# Designing a minibinder against a DUF7768 domain-containing protein

Target, a DUF7768 domain-containing protein from Oscillospiraceae: MYRNQEGYADPTAGNAIENVLKEQEKNKFMGKNQEILSRPKIYIISNHSGSKTENISMAIKCCQYAIAKGKIPVAPHLLYPRILNDGDPEERKLGIIFGVSLMDFCNEVWFFGNNLSSSAKTQLQEAKLRGKPIRYFEWR

Starting binder, 65 residues: DDSLLDLLENVDDDETEEELFKEIKELMKEARDYADEGNDEDAQQAILKIITITTFIIIKKARKQ

Co-folded model of the target and the binder:
């Protein structure tokens, strides 16, 4: 069950053609998102003293605001706990390595919150060491 | 309200978050392996793919909220 070049399903091809079509679909996805990635990238720090669910919802709202301003939000604390198992030492190392590396890829850091937690303070200090412009936003 | 939102409206991607999370984890392992070998360019490409996928997930979630 293989797709032709036009993306319409056509079950006339074998396994070798199926593998090529899978790579083409992956490349189309990446190509469409290259234009998104040309925009300025913003490292999101959200500081909210709520439940885990409330903190996730507020982090998404911060990302929505960045998107509305034409920016690409990068929010590692929003996704990494859902991707990596903290009980696995190798996956913990991956999270540590990429938590800092993603800030290097960002043009600016935006902090959302009314108070500085110790975690937010550490991330802002890292942003200063890396010479990233920092913008501060308060919750409404 | 800008071209970013237009691109998202035209993205034909219904992959589950679960498959995207698996792809991100594999890309993290690839980036680590490339960096350990001194292959910084391929490591950077893997990181850019991670950013692309995570951005798509965040924007999709933002549209549902």

The site is largely helical. The binder's second helix lies against target Tyr80, Ile83, Leu84, Leu94 and Phe98, with salt bridges to target Arg82, Glu90 and Glu91. Its third helix runs across target residues including Cys63, Ile72, Leu79, Leu102 and Phe105. Every structure and binding effect described here is computed, not measured.

Each step mutates the current lead, the best design so far.

## Step 1: L5I+K25A+L48D

L5I+K25A+L48D appears detrimental to predicted binding. In the starting binder, Lys25 touches target Ile83 and Leu84 and pairs with target Glu91, binder Leu48 rests on target Phe105, and binder Leu5 has no steady partner. The variant cannot be placed reliably, so its contacts are unknown. Removing a salt bridge and setting a carboxylate against an aromatic ring are both plausible costs. The starting design remains the current lead.

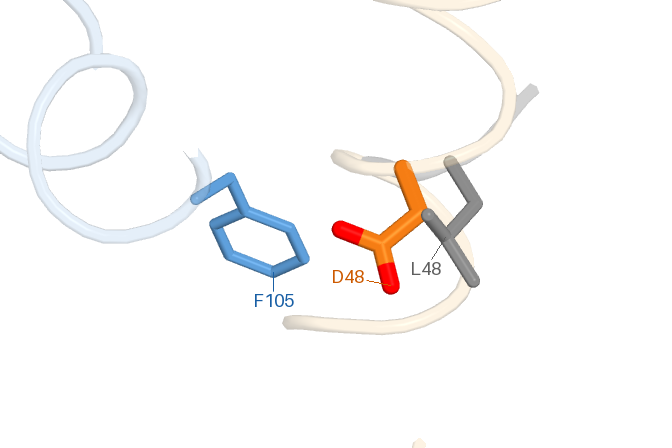
L48D beside target Phe105, with the variant laid onto the earlier pose, the old side chain gray, the new one orange and the target blue. Here and below, any dashes link polar atoms that lie close in one sampled model; the description keeps to bonds found in a majority of the models.

## Step 2: K61M

The K61M variant is predicted to bind more tightly than the current lead. Binder Lys61, in helix 3, holds a positive charge near target Arg82. Methionine is similarly long and flexible but neutral, and it settles against target Ile60 and Leu78, probably trading repulsion for hydrophobic contact. Binder Gln65 also reaches target Ile60. The mutation is kept.

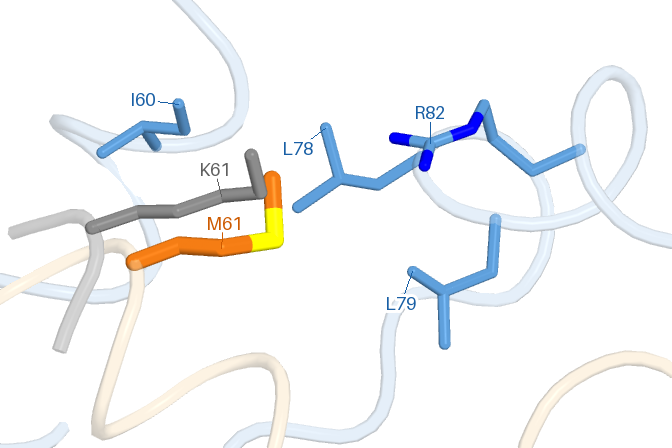
K61M with target Ile60, Leu78, Leu79 and Arg82.

## Step 3: T54H

Modelled binding after T54H is stronger. Binder Thr54, midway along helix 3, touches only target Leu79. Histidine keeps that contact, extends to target Val74 and Ala75, and hydrogen-bonds to the latter's backbone. The ring seems to fill space that threonine leaves empty, and it joins the current lead.

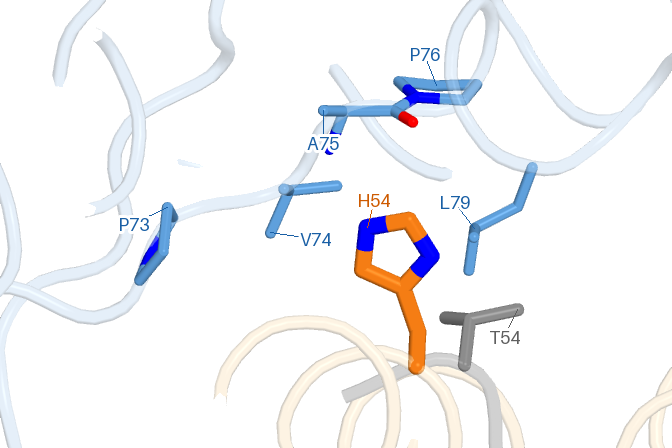
T54H with target Pro73, Val74, Ala75, Pro76 and Leu79.

## Step 4: E15F+H54R

The binder next receives E15F+H54R, and the predicted outcome is a large decline in binding. Binder Glu15 sits in a loop without steady target contact, whereas binder His54 fits against target Val74, Ala75 and Leu79. No dependable pose emerges for the variant. A long, charged arginine in that mostly nonpolar spot is the likelier culprit, although the mutations are not separated. Both are dropped.

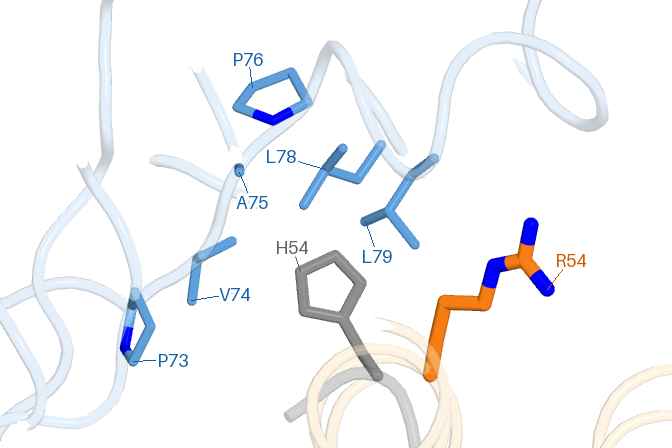
H54R among target residues including Val74, Ala75 and Leu79.

## Step 5: I51L

By computation, I51L appears neutral. In helix 3, binder Ile51 contacts target Lys41, Leu102 and Phe105. Leucine gives up target Leu102 and picks up target Leu37 and Val74. An equally large hydrophobic side chain seems simply to redistribute the packing, and the current lead keeps isoleucine.

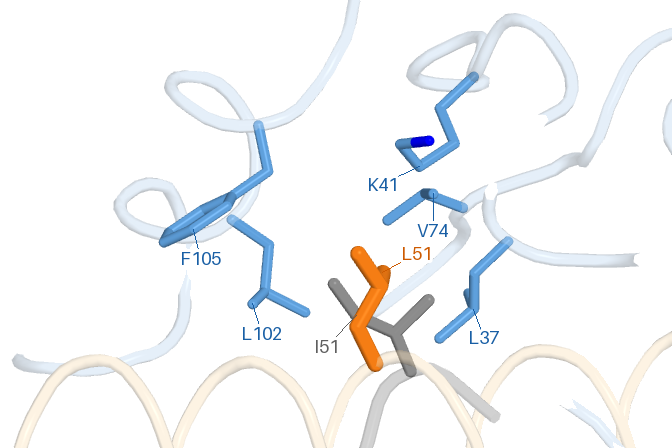
I51L with target Leu37, Lys41, Val74, Leu102 and Phe105.

## Step 6: I47T+T55I+A62I

With I47T+T55I+A62I, all in helix 3, predicted affinity improves. Binder Thr47 retains target Phe105 but lets go of target Phe98. Binder Ile55 adds target Pro73 to the existing contact with target Ile72. Binder Ile62 still leans on target Gln64, without alanine's backbone hydrogen bond. Extra nonpolar surface from the new isoleucines may outweigh these losses, but no single mutation can be credited. All three are carried forward.

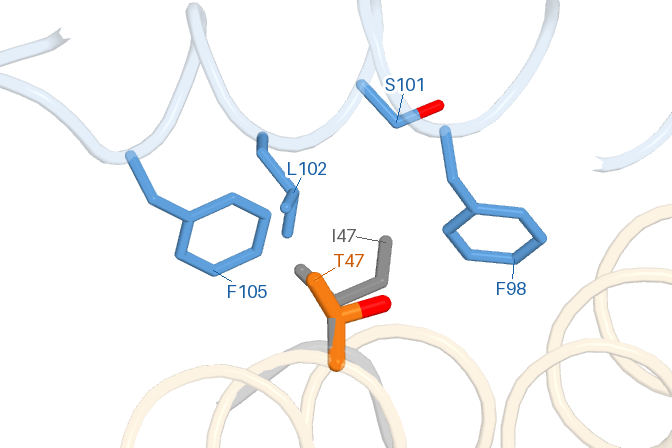
I47T with target Phe98, Ser101, Leu102 and Phe105.

## Step 7: F21L

F21L appears inconsequential for predicted binding. At this helix 2 position, leucine touches target Arg82 and Ile83 just as phenylalanine does, so the aromatic ring seems dispensable. Binder Glu17 and Glu18 gain salt bridges to target Arg82, while some packing elsewhere disappears. The current lead is unchanged.

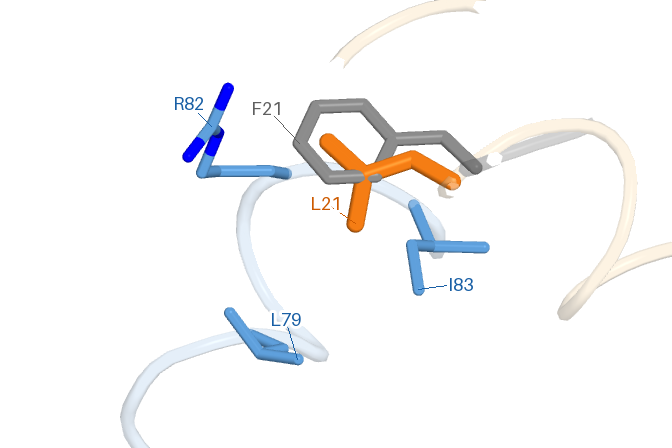
F21L with target Leu79, Arg82 and Ile83.

## Step 8: L48Y+H54F

The L48Y+H54F variant is expected to bind about as tightly as the current lead. Binder Tyr48 keeps leucine's partners, target Leu37 and Phe105, and adds target Lys41. Binder Phe54 loses histidine's contact and hydrogen bond with target Ala75, but holds target Val74 and Leu79 and reaches target Tyr80 and Leu102. Broader packing may make up for the missing bond. Neither mutation is kept.

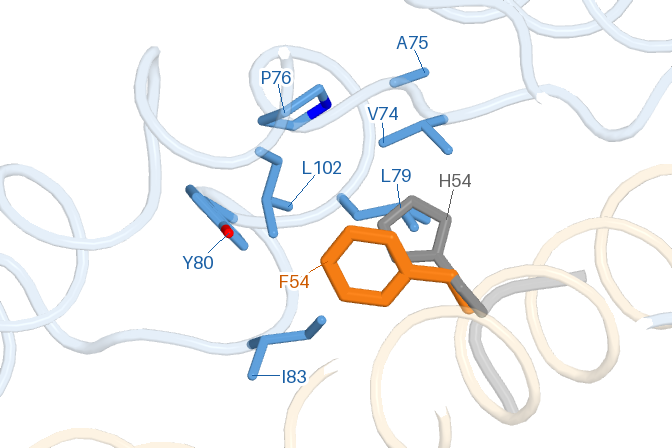
H54F among target residues including Val74, Ala75, Leu79, Tyr80 and Leu102.

## Step 9: L48A+K49R+Q65T

Computed binding after L48A+K49R+Q65T is weaker. Where binder Leu48 spans target Leu37 and Phe105, alanine only grazes the former. Binder Arg49 loses lysine's contact with target Phe29, and the binder's terminal Thr65 hardly reaches target Ile60, which glutamine rests against. Each mutation thins the interface, so any could contribute, and all are discarded.

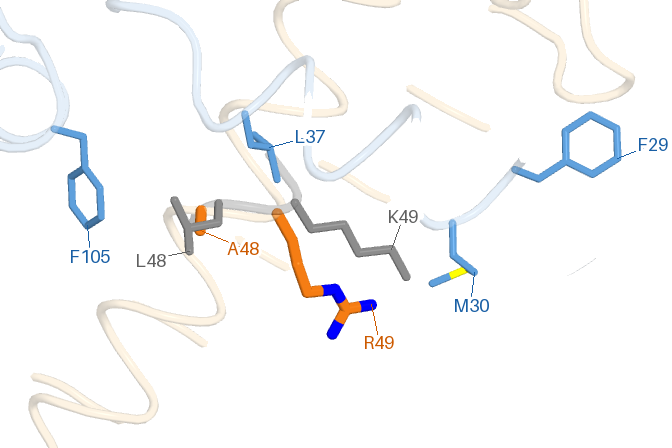
L48A and K49R with target Phe29, Met30, Leu37 and Phe105.

## Step 10: Q45R+L48S

Helix 3 now takes Q45R+L48S, and the result is a decline in predicted binding. Binder Gln45 lies against target Lys26 and Met30, but arginine finds no lasting partner, perhaps because that lysine repels it. Binder Ser48, small and polar, only brushes target Leu37 and Phe105. This again suggests that binder position 48 needs bulk, though it is not changed alone. The current lead stands.

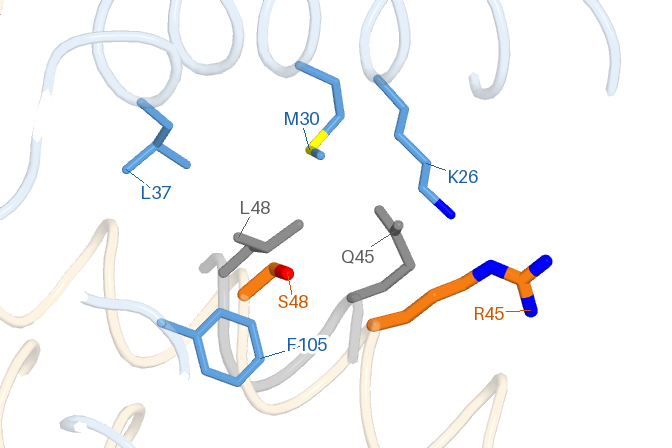
L48S and Q45R with target Lys26, Met30, Leu37 and Phe105.

## Step 11: D1N

In the model, D1N appears neutral for binding. The binder's N-terminal Asp1 forms a salt bridge with target Arg39, while asparagine makes no stable contact. An ion pair at a chain end may be worth little, since ends tend to be mobile and exposed to water. The aspartate stays.

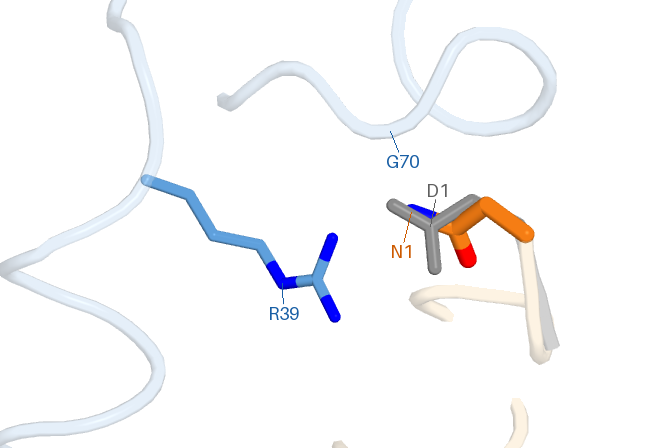
D1N with target Arg39 and Gly70.

## Step 12: D12S+I24A+L48F

With D12S+I24A+L48F, predicted affinity is maintained. Binder loop position 12 has no steady target contact before or after, and binder Ala24 still touches target Ile83. Binder Phe48 keeps target Phe105 but loses target Leu37. Binder His54 also loses its hydrogen bond to target Ala75, a further hint that this bond is not essential. The mutations are not adopted.

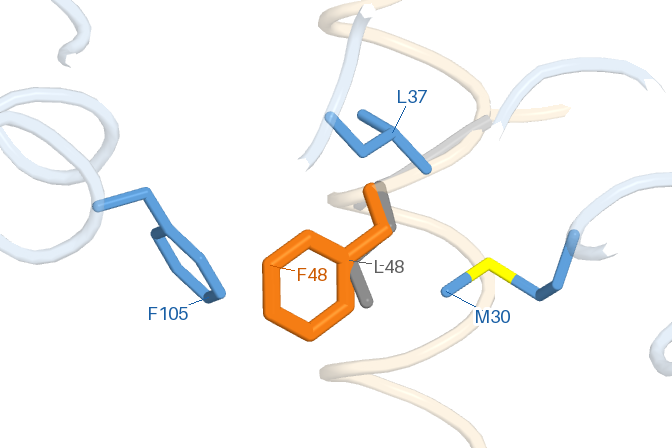
L48F with target Met30, Leu37 and Phe105.

## Step 13: F21L+Q44Y

F21L+Q44Y appears to make little difference to modelled binding. Binder Leu21 again preserves the contacts with target Arg82 and Ile83. Early in helix 3, binder Tyr44 rests on target Phe105 as glutamine does, so the added ring finds no new partner. The current lead is retained.

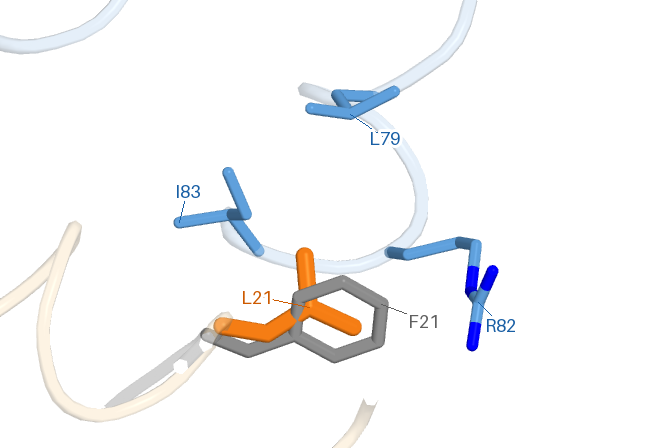
F21L beside target Leu79, Arg82 and Ile83.

## Step 14: F21T+I59L

The F21T+I59L variant is predicted to hold the target more tightly than the current lead. Binder Thr21 keeps target Ile83 but, unlike phenylalanine, stays off target Arg82, which forms a salt bridge with binder Glu17. That bridge also appears in the neutral F21L variants, so it cannot alone explain the gain. Binder position 59, in helix 3, only skims target Ile67 with either side chain. Both mutations are kept, their separate shares unresolved.

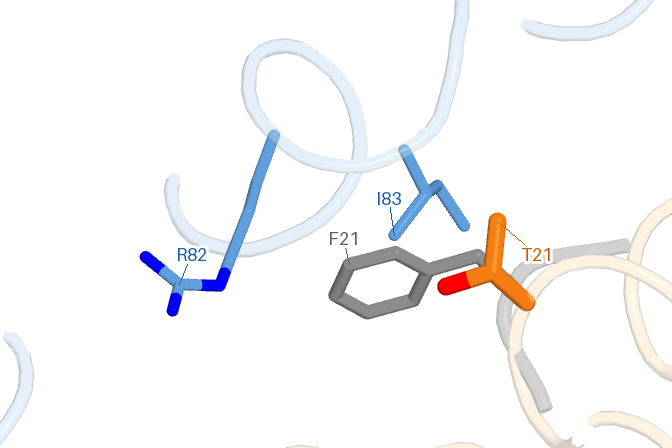
F21T with target Arg82 and Ile83.

## Step 15: T21L

Predicted binding after T21L is weaker. Leucine adds target Arg82 to threonine's contact with target Ile83, yet the binder's first helix loses contacts with target Glu35, Gly70 and Lys71. This single mutation isolates a preference for threonine over leucine. Perhaps larger side chains here shift how the whole binder sits, which would also fit the tie between leucine and phenylalanine. Threonine stays.

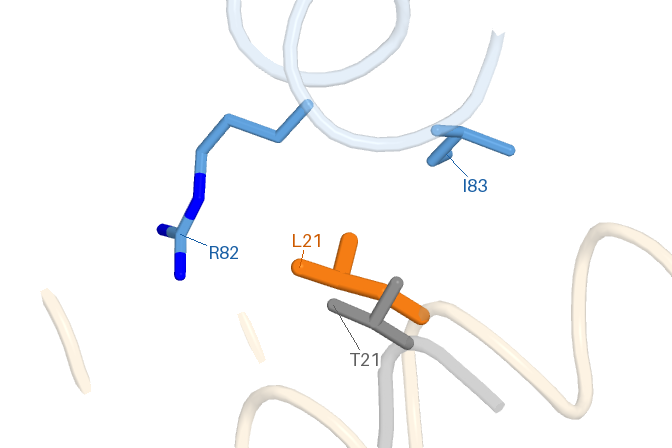
T21L with target Arg82 and Ile83.

## Step 16: I58V

The binder takes I58V in helix 3, and computed binding declines. Both side chains touch target Cys63, and binder Ile55 even gains contact with target Ile72, so the contacts do not explain the result. Valine, one carbon smaller, may fill the space less snugly. Isoleucine is retained.

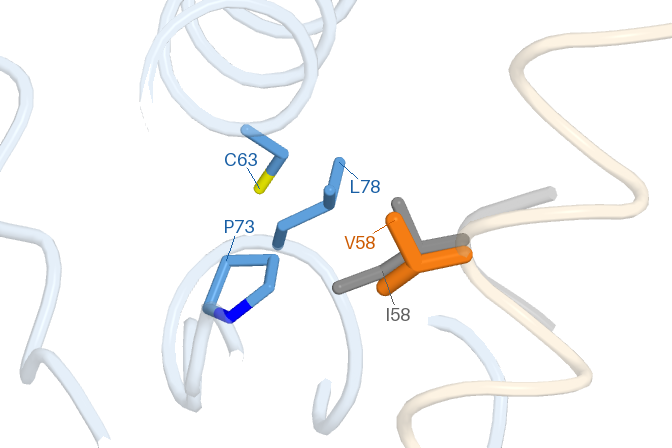
I58V with target Cys63, Pro73 and Leu78.

## The resulting design

The best design overall carries F21T+I47T+T54H+T55I+I59L+K61M+A62I. It is predicted to bind far better than the starting binder, and its interface is modelled with confidence.

Final sequence: DDSLLDLLENVDDDETEEELTKEIKELMKEARDYADEGNDEDAQQATLKIITIHIFIILKMIRKQ

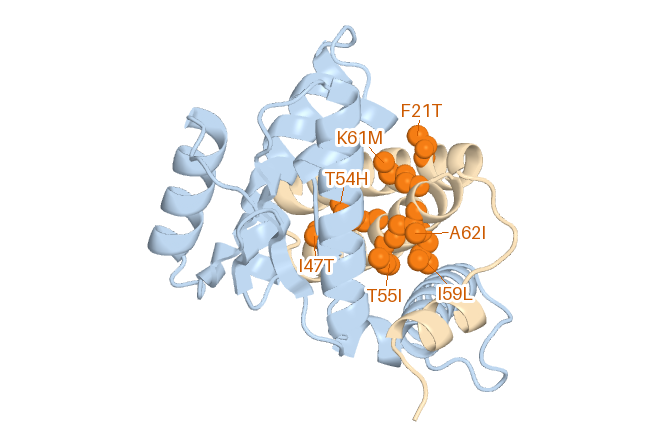
The whole final complex, with the target pale blue, the binder pale orange and side chains that differ from the start as orange spheres.

## What this target wants from a binder

The predictions favor a largely hydrophobic face on binder helix 3. The clearest preferences, each from a single mutation, are histidine over threonine at binder position 54, against target Val74, Ala75 and Leu79; isoleucine over valine at binder position 58, against target Cys63; and methionine over lysine at binder position 61, near target Arg82. Phenylalanine also seems tolerated at binder position 54.

Beside target Phe105, binder position 48 appears to need a bulky side chain such as leucine, phenylalanine or tyrosine, and binder position 51 accepts isoleucine or leucine. Binder Thr47, Ile55 and Ile62 are favored as a group.

On binder helix 2, the predictions favor threonine at position 21, against target Ile83. Binder Met28 covers target Tyr80, Leu94 and Phe98, while binder Glu17, Lys25 and Arg32 pair with target Arg82, Glu91 and Glu90, respectively. Binder helix 1 adds nonpolar contacts around target Ile36 and Ile67.

On the binder, the predictions argue against lysine at position 61, valine at 58 and leucine in place of Thr21. With less certainty, because other mutations accompany them, they also disfavor arginine at 54 and small or acidic residues at 48.